Researcher: The target is the archaeal hydrogenase maturation factor HypA: MHDAVIAKSILRDLEQYGSIKKAYLEIGELFGIEPDHLLEHLKEVSDIEFDVVQSKSEVICKDCKFKGQANITMRMHDFVLYDCPKCGSSVEVIKGDKIIIVKVEK

The starting nanobody is: DVQLVESGGGSVQAGGSLRLSCAASGKLSSIRAVGWFRQAPGKEREGVAAGYTRSGTFYYADSVKGRFTVSLDNAENTVYLQMNSLKPEDTALYYCAARLPRGNSYPYPIPADYWGQGTQVTVSS

In silico complex, binder last:
Amino acid sequence: MHDAVIAKSILRDLEQYGSIKKAYLEIGELFGIEPDHLLEHLKEVSDIEFDVVQSKSEVICKDCKFKGQANITMRMHDFVLYDCPKCGSSVEVIKGDKIIIVKVEK
Amino acid sequence: DVQLVESGGGSVQAGGSLRLSCAASGKLSSIRAVGWFRQAPGKEREGVAAGYTRSGTFYYADSVKGRFTVSLDNAENTVYLQMNSLKPEDTALYYCAARLPRGNSYPYPIPADYWGQGTQVTVSS
């Protein structure tokens, strides 16, 4: 459900570029889909070639002022449990919780 | 080392309820995070709920949100999964898993440090 909805949303966003042959996607490590799973769903519904890579997160801990990559405590199928690697408190995400279209090739 | 033992599985009709238990060999306060995972035949294992033992805050997969609830019993060192409004698609082997403090947050992290053996839940229509 989540994976198919995500794939359709990406394809809708790609329509703004017109006819394309290849798209490059970046999945933040805190986003709850694995690159290979997303790729499988995209291939089922599109002839566009996809390059999908995972990116590191950046978070800020308001408790201990840590700034850097999140500590991933558990990776579930459709969500990620994460916190501050220094003190274990919840963190504010600066980046790494989204899927980004990096570029396209026509 | 932490040992986790699940129990409470069984067969139930759709719409029914079950409560799974996960007994830990040590104090729950020595475990940073706990989670419930499930694996149906021929499918990949998926996480359905996870959270932090200290705060008692739990998060749920969309497929079980509103139907499943995790709770802790610190006196019994036990984690519970209350499953309500069960559906045939909830049929799976259910595992409890634990992450210890200062777990590895590597680019390819393991999902958890310790796993139970699993308890079968079967939901018939």

Modeller: Every structure and every effect on binding here is predicted by computation, not measured.

Researcher: Numbering sequentially along each chain, what does A112→M in the binder's CDR3 do?

Modeller: It ranks lower than the starting design, which remains the parent. Alanine only grazes target M74, and with methionine the binder cannot be placed reliably. There may be too little room for a long side chain.

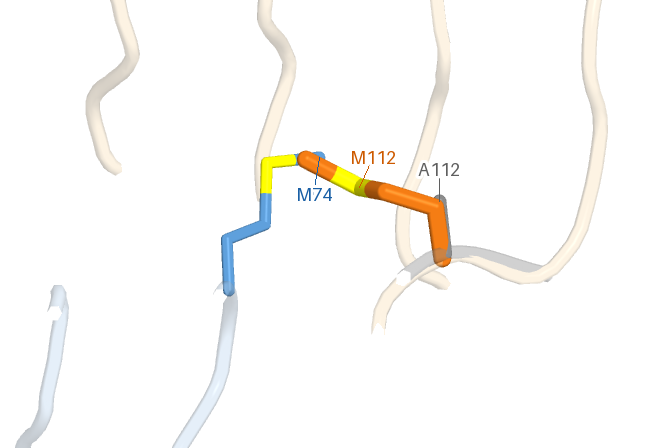
A112→M overlaid on the parent's pose near target M74, with the old side chain gray, the new one orange and target residues blue. The close-ups each come from a single predicted structure, whose polar contacts are dashed; the discussion ignores those that don't recur across predictions.

Researcher: And P107→D, also in CDR3?

Modeller: The ranking hardly moves, so proline stays. Neither residue holds a steady contact with the target. Binder Y52 loses its hydrogen bond to target D83, at no evident cost.

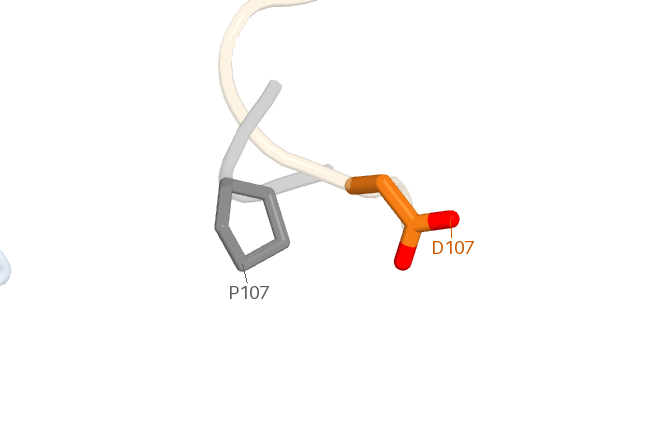
P107→D, with no target residue near enough to draw.

Researcher: What about A97→Q, at the base of that loop?

Modeller: The calculation disfavors it. This alanine also just brushes target M74, and glutamine leaves the binding arrangement uncertain. Crowding is again a plausible cause.

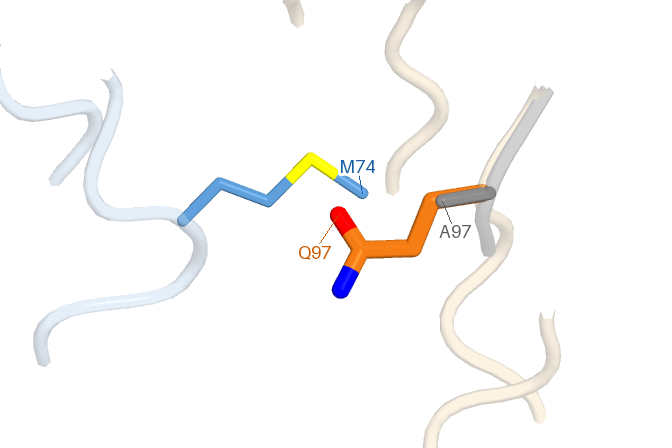
A97→Q overlaid on the parent's pose, near target M74.

Researcher: How does reversing a CDR3 charge with R99→E fare?

Modeller: It ranks about level and is not kept. Arginine rests against target T73 and hydrogen-bonds to its backbone. Glutamate instead meets target M76 and H77, bonding to the H77 backbone. The binder sits differently, so the two residues are not doing the same job.

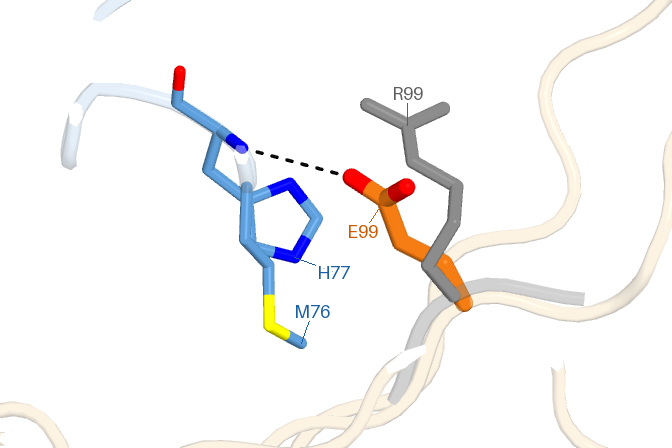
R99→E near target M76 and H77, with the parent overlaid on the new pose.

Researcher: In CDR2, what happens with Y52→V?

Modeller: That candidate ranks lower. Tyrosine lies against target L81 and D83 and hydrogen-bonds to T73, D83 and the Y82 backbone. Valine has neither its reach nor its hydroxyl, which may be why no dependable pose emerges.

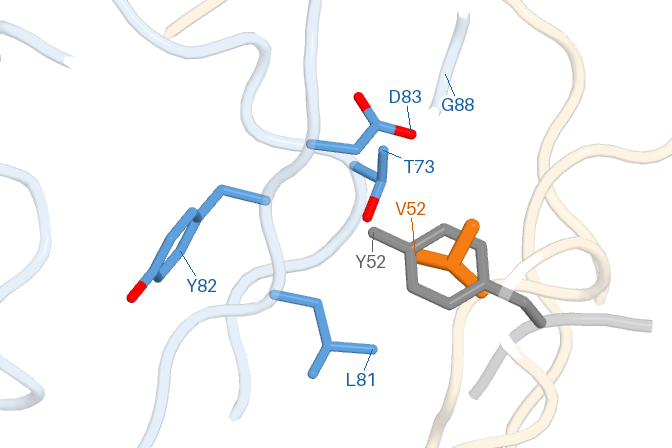
Y52→V with target T73, L81, Y82, D83 and G88.

Researcher: And S55→R in the same loop?

Modeller: It ranks higher and becomes the parent. Serine has no steady partner, whereas arginine reaches target S90, so length may be what helps. Elsewhere, binder R32 trades its contacts with target G88 for a hydrogen bond to the C84 backbone, and binder F37 gains contact with target M74.

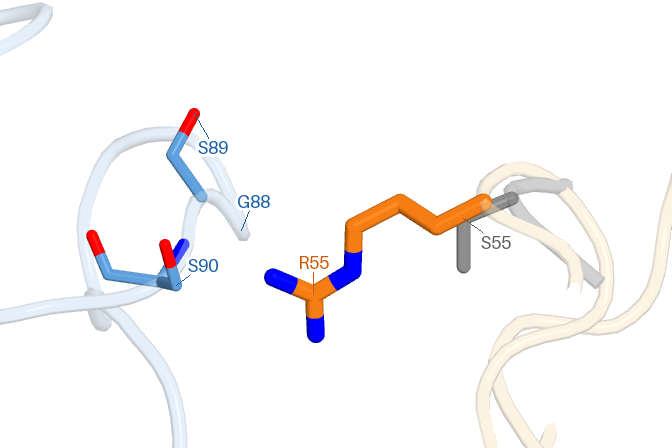
S55→R with target G88, S89 and S90.

Researcher: What does Y52→K/R99→N do to that parent?

Modeller: The pair is disfavored. It removes two side chains that touch and hydrogen-bond to target T73, along with the tyrosine's contacts from L81 to D83, and the complex is no longer modelled with confidence. The two effects cannot be separated.

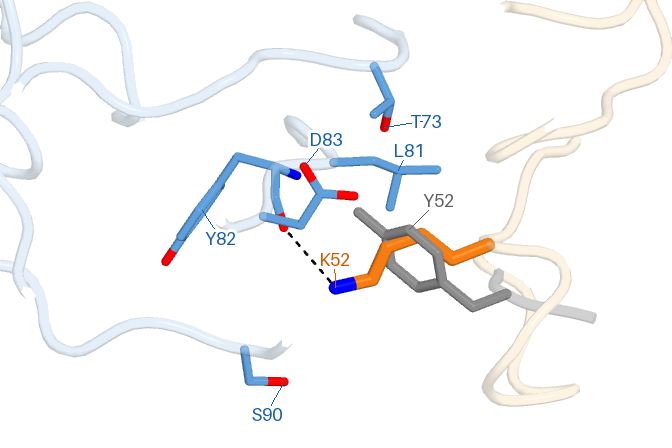
Y52→K with target T73, L81, Y82, D83 and S90.

Researcher: How about P111→N in CDR3?

Modeller: The calculation favors it, and it joins R55 in the parent. Proline lightly touches target T73 and M74, and asparagine extends that light contact to R75. Binder R32 also settles against target T73, and binder Y108 against target E34. Replacing a rigid proline may let the loop adjust.

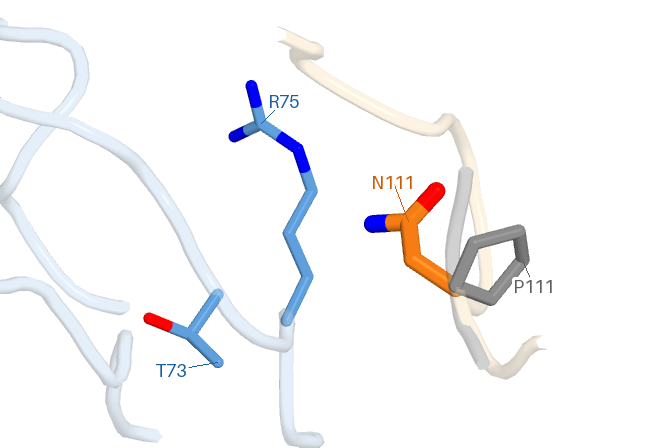
P111→N with target T73 and R75.

Researcher: What comes of Y59→S in CDR2?

Modeller: It roughly ties with the parent, so tyrosine stays. The ring covers target F79 and L81, while serine keeps only F79. This position's contact with L81 appears dispensable.

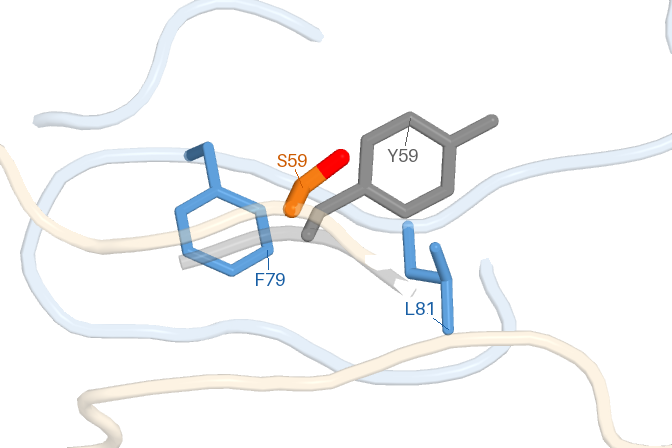
Y59→S with target F79 and L81.

Researcher: And G51→N/Y108→L, spanning CDR2 and CDR3?

Modeller: That ranks far lower. Asparagine loses glycine's faint contact with target L81, and leucine gives up tyrosine's packing against target E34, merely skimming R75. Binder R32 and D62 also lose hydrogen bonds to target C84 and D78, respectively. The disturbance seems to spread, and either change could be responsible.

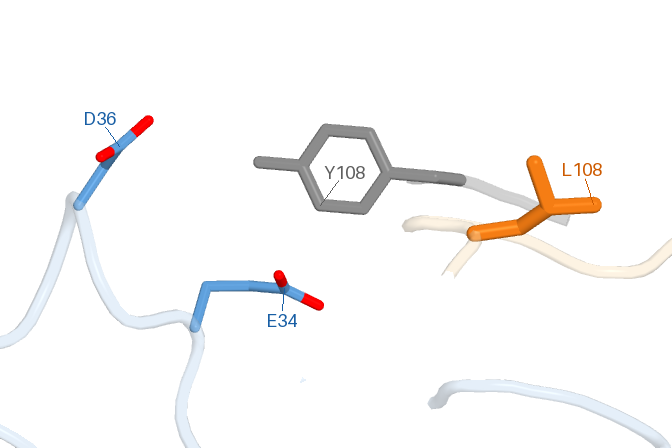
Y108→L with target E34 and D36.

Researcher: What about Y52→L alone?

Modeller: It is strongly disfavored. The parent's tyrosine sits against target T73, L81 and D83 and hydrogen-bonds to T73 and the Y82 backbone. Leucine yields no trustworthy placement, suggesting that hydrophobic bulk is not enough for this partly polar patch.

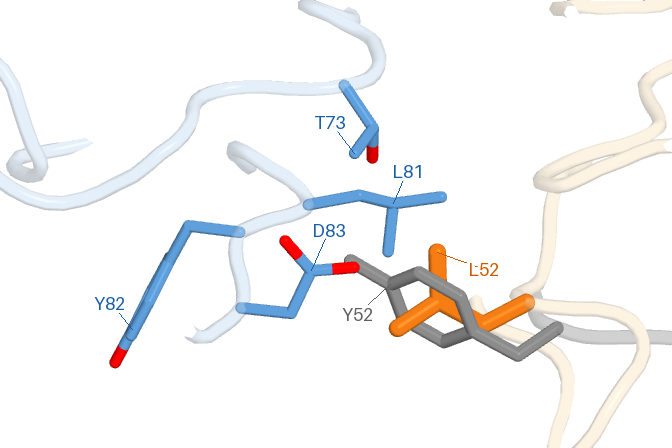
Y52→L with target T73, L81, Y82 and D83.

Researcher: And Y52→M?

Modeller: This too ranks far lower. Flexible methionine does fit against target T73, L81, Y82 and D83, but it makes none of tyrosine's hydrogen bonds. The site probably needs those bonds, the flat ring, or both.

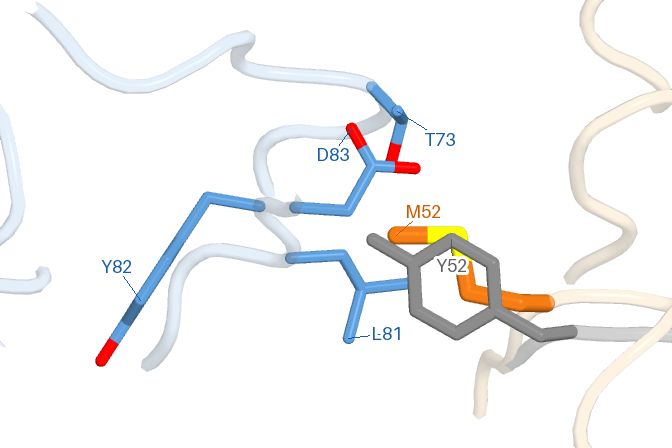
Y52→M with target T73, L81, Y82 and D83.

Researcher: How does R32→K/I110→E, in CDR1 and CDR3, compare?

Modeller: It ranks higher, and both changes enter the parent. Lysine keeps arginine's salt bridge to target D83 and its packing against T73, but hydrogen-bonds to T73 instead of the C84 backbone. Isoleucine grazes target R75, while glutamate has no steady partner.

Elsewhere, binder E46 gains a hydrogen bond to target H77, and binder N111 presses against target R75. The binder loses packing from F37 to target M74 and from Y108 to target E34, plus the bond from Y52 to target T73. Neither change can be credited alone.

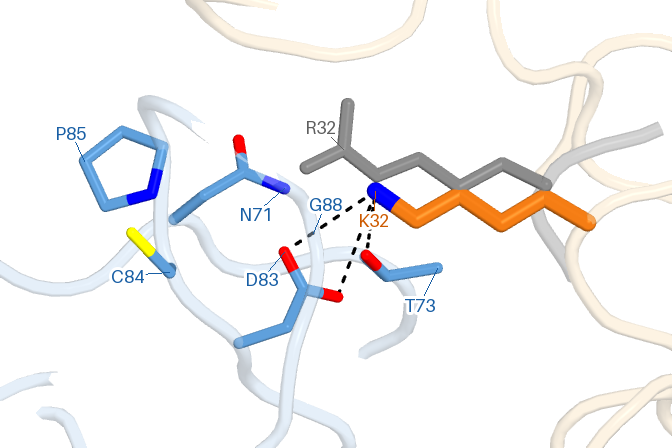
R32→K with target T73, D83, C84 and neighboring residues.

Researcher: What does G103→S in CDR3 do?

Modeller: The ranking is essentially unchanged, and glycine stays. That fits a position where neither residue steadily engages the target.

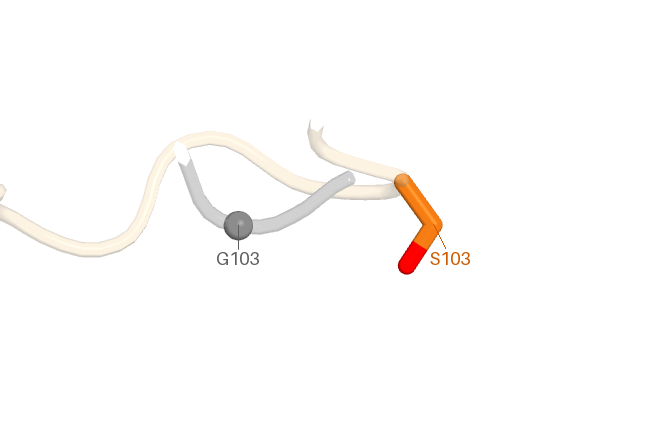
G103→S, with the parent overlaid on the new pose and no target residue near enough to draw.

Researcher: And G56→R/Y59→F in CDR2?

Modeller: The candidate comes out about even and is not carried forward. Position 56 has no lasting contact either way, and phenylalanine covers target F79 and L81 as tyrosine does, so that hydroxyl seems unnecessary. Binder R55 picks up target S89 without evident benefit.

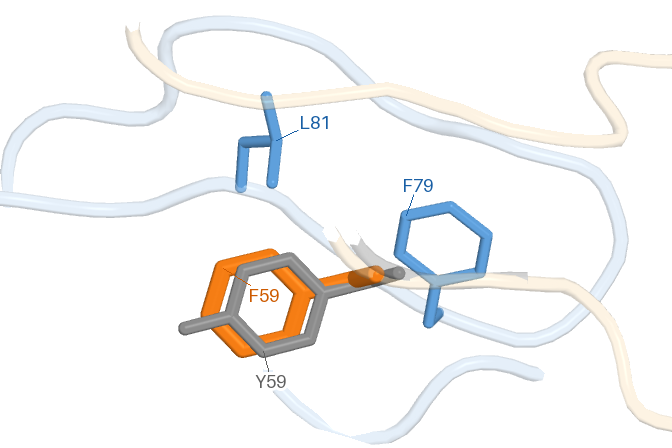
Y59→F with target F79 and L81.

Researcher: What about G35→L/N104→Y, in CDR1 and CDR3?

Modeller: The calculation heavily disfavors it. Glycine sits just within reach of target M74 and M76, and asparagine of target N71 and I72. With both enlarged, there is no convincing pose. A clash is plausible, though it cannot be assigned to either position.

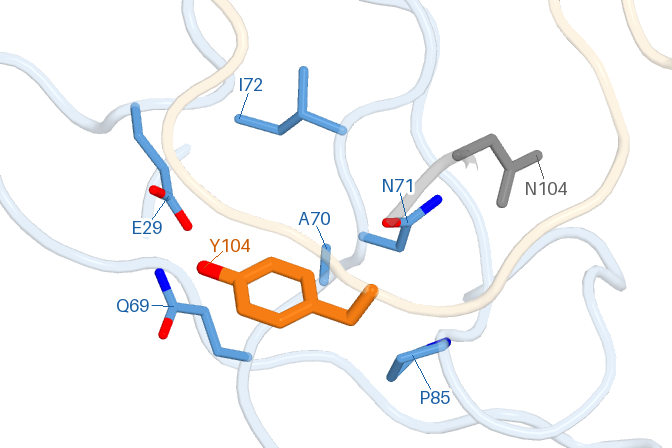
N104→Y overlaid on the parent's pose, with target N71, I72 and neighboring residues.

Researcher: And K32→R/Y52→T?

Modeller: It ranks far below the parent. Lysine and tyrosine both engage target T73 and D83, and with their replacements the binder's position is unresolved. Arginine is compatible with earlier parents, so losing tyrosine is the likelier cause, although this pair does not isolate it.

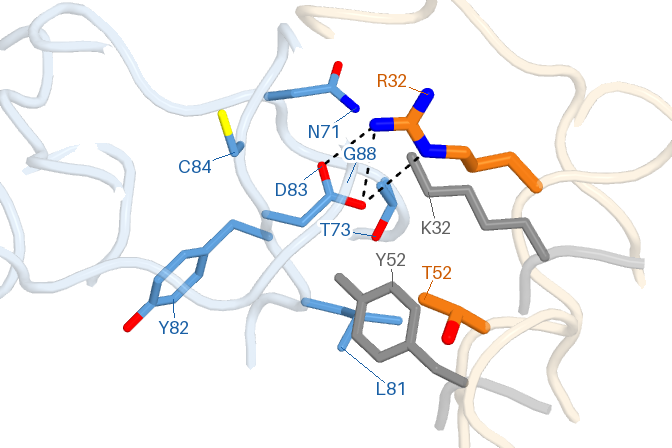
K32→R/Y52→T with target T73, L81, Y82, D83 and neighboring residues.

Researcher: Which design is best overall?

Modeller: The one carrying R32→K/S55→R/I110→E/P111→N. It ranks far higher than the start, and its interface is predicted with moderate confidence. Its sequence is: DVQLVESGGGSVQAGGSLRLSCAASGKLSSIKAVGWFRQAPGKEREGVAAGYTRRGTFYYADSVKGRFTVSLDNAENTVYLQMNSLKPEDTALYYCAARLPRGNSYPYPENADYWGQGTQVTVSS

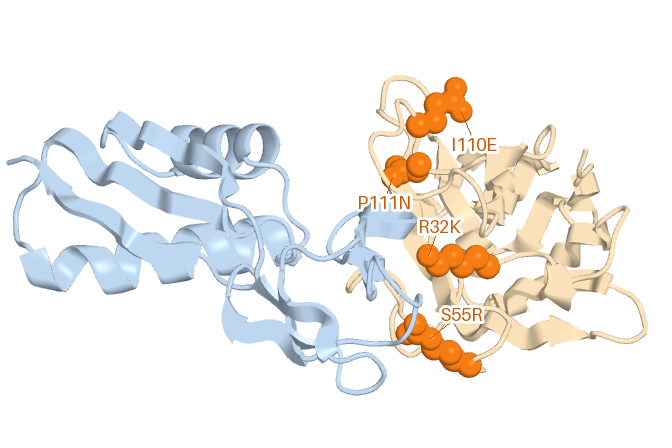
The final complex, with the target pale blue, the binder pale orange and side chains that differ from the start as orange spheres.

Researcher: So what does HypA want from a binder?

Modeller: The predictions most clearly favor tyrosine at binder position 52, combining packing and hydrogen bonding on the patch formed by target T73, L81, Y82 and D83. Beside it, every parent has a positive side chain at 32 paired with target D83. Arginine at 55 is favored and reaches the target loop from G88 to S90. So is asparagine at 111, which in the final model bonds to the backbone of target R75.

Binder F37, A50 and Y59 cover the hydrophobic target residues M76, F79 and L81, though 59 tolerates a smaller side chain. Framework E44, E46 and D62 hydrogen-bond to target H37, H77 and H2, respectively, but no candidate tests their importance.

The predictions argue against replacing binder Y52, even with another hydrophobic residue, and against putting long side chains at binder 97 and 112, near target M74. They also disfavor G35→L/N104→Y and G51→N/Y108→L, though only as pairs.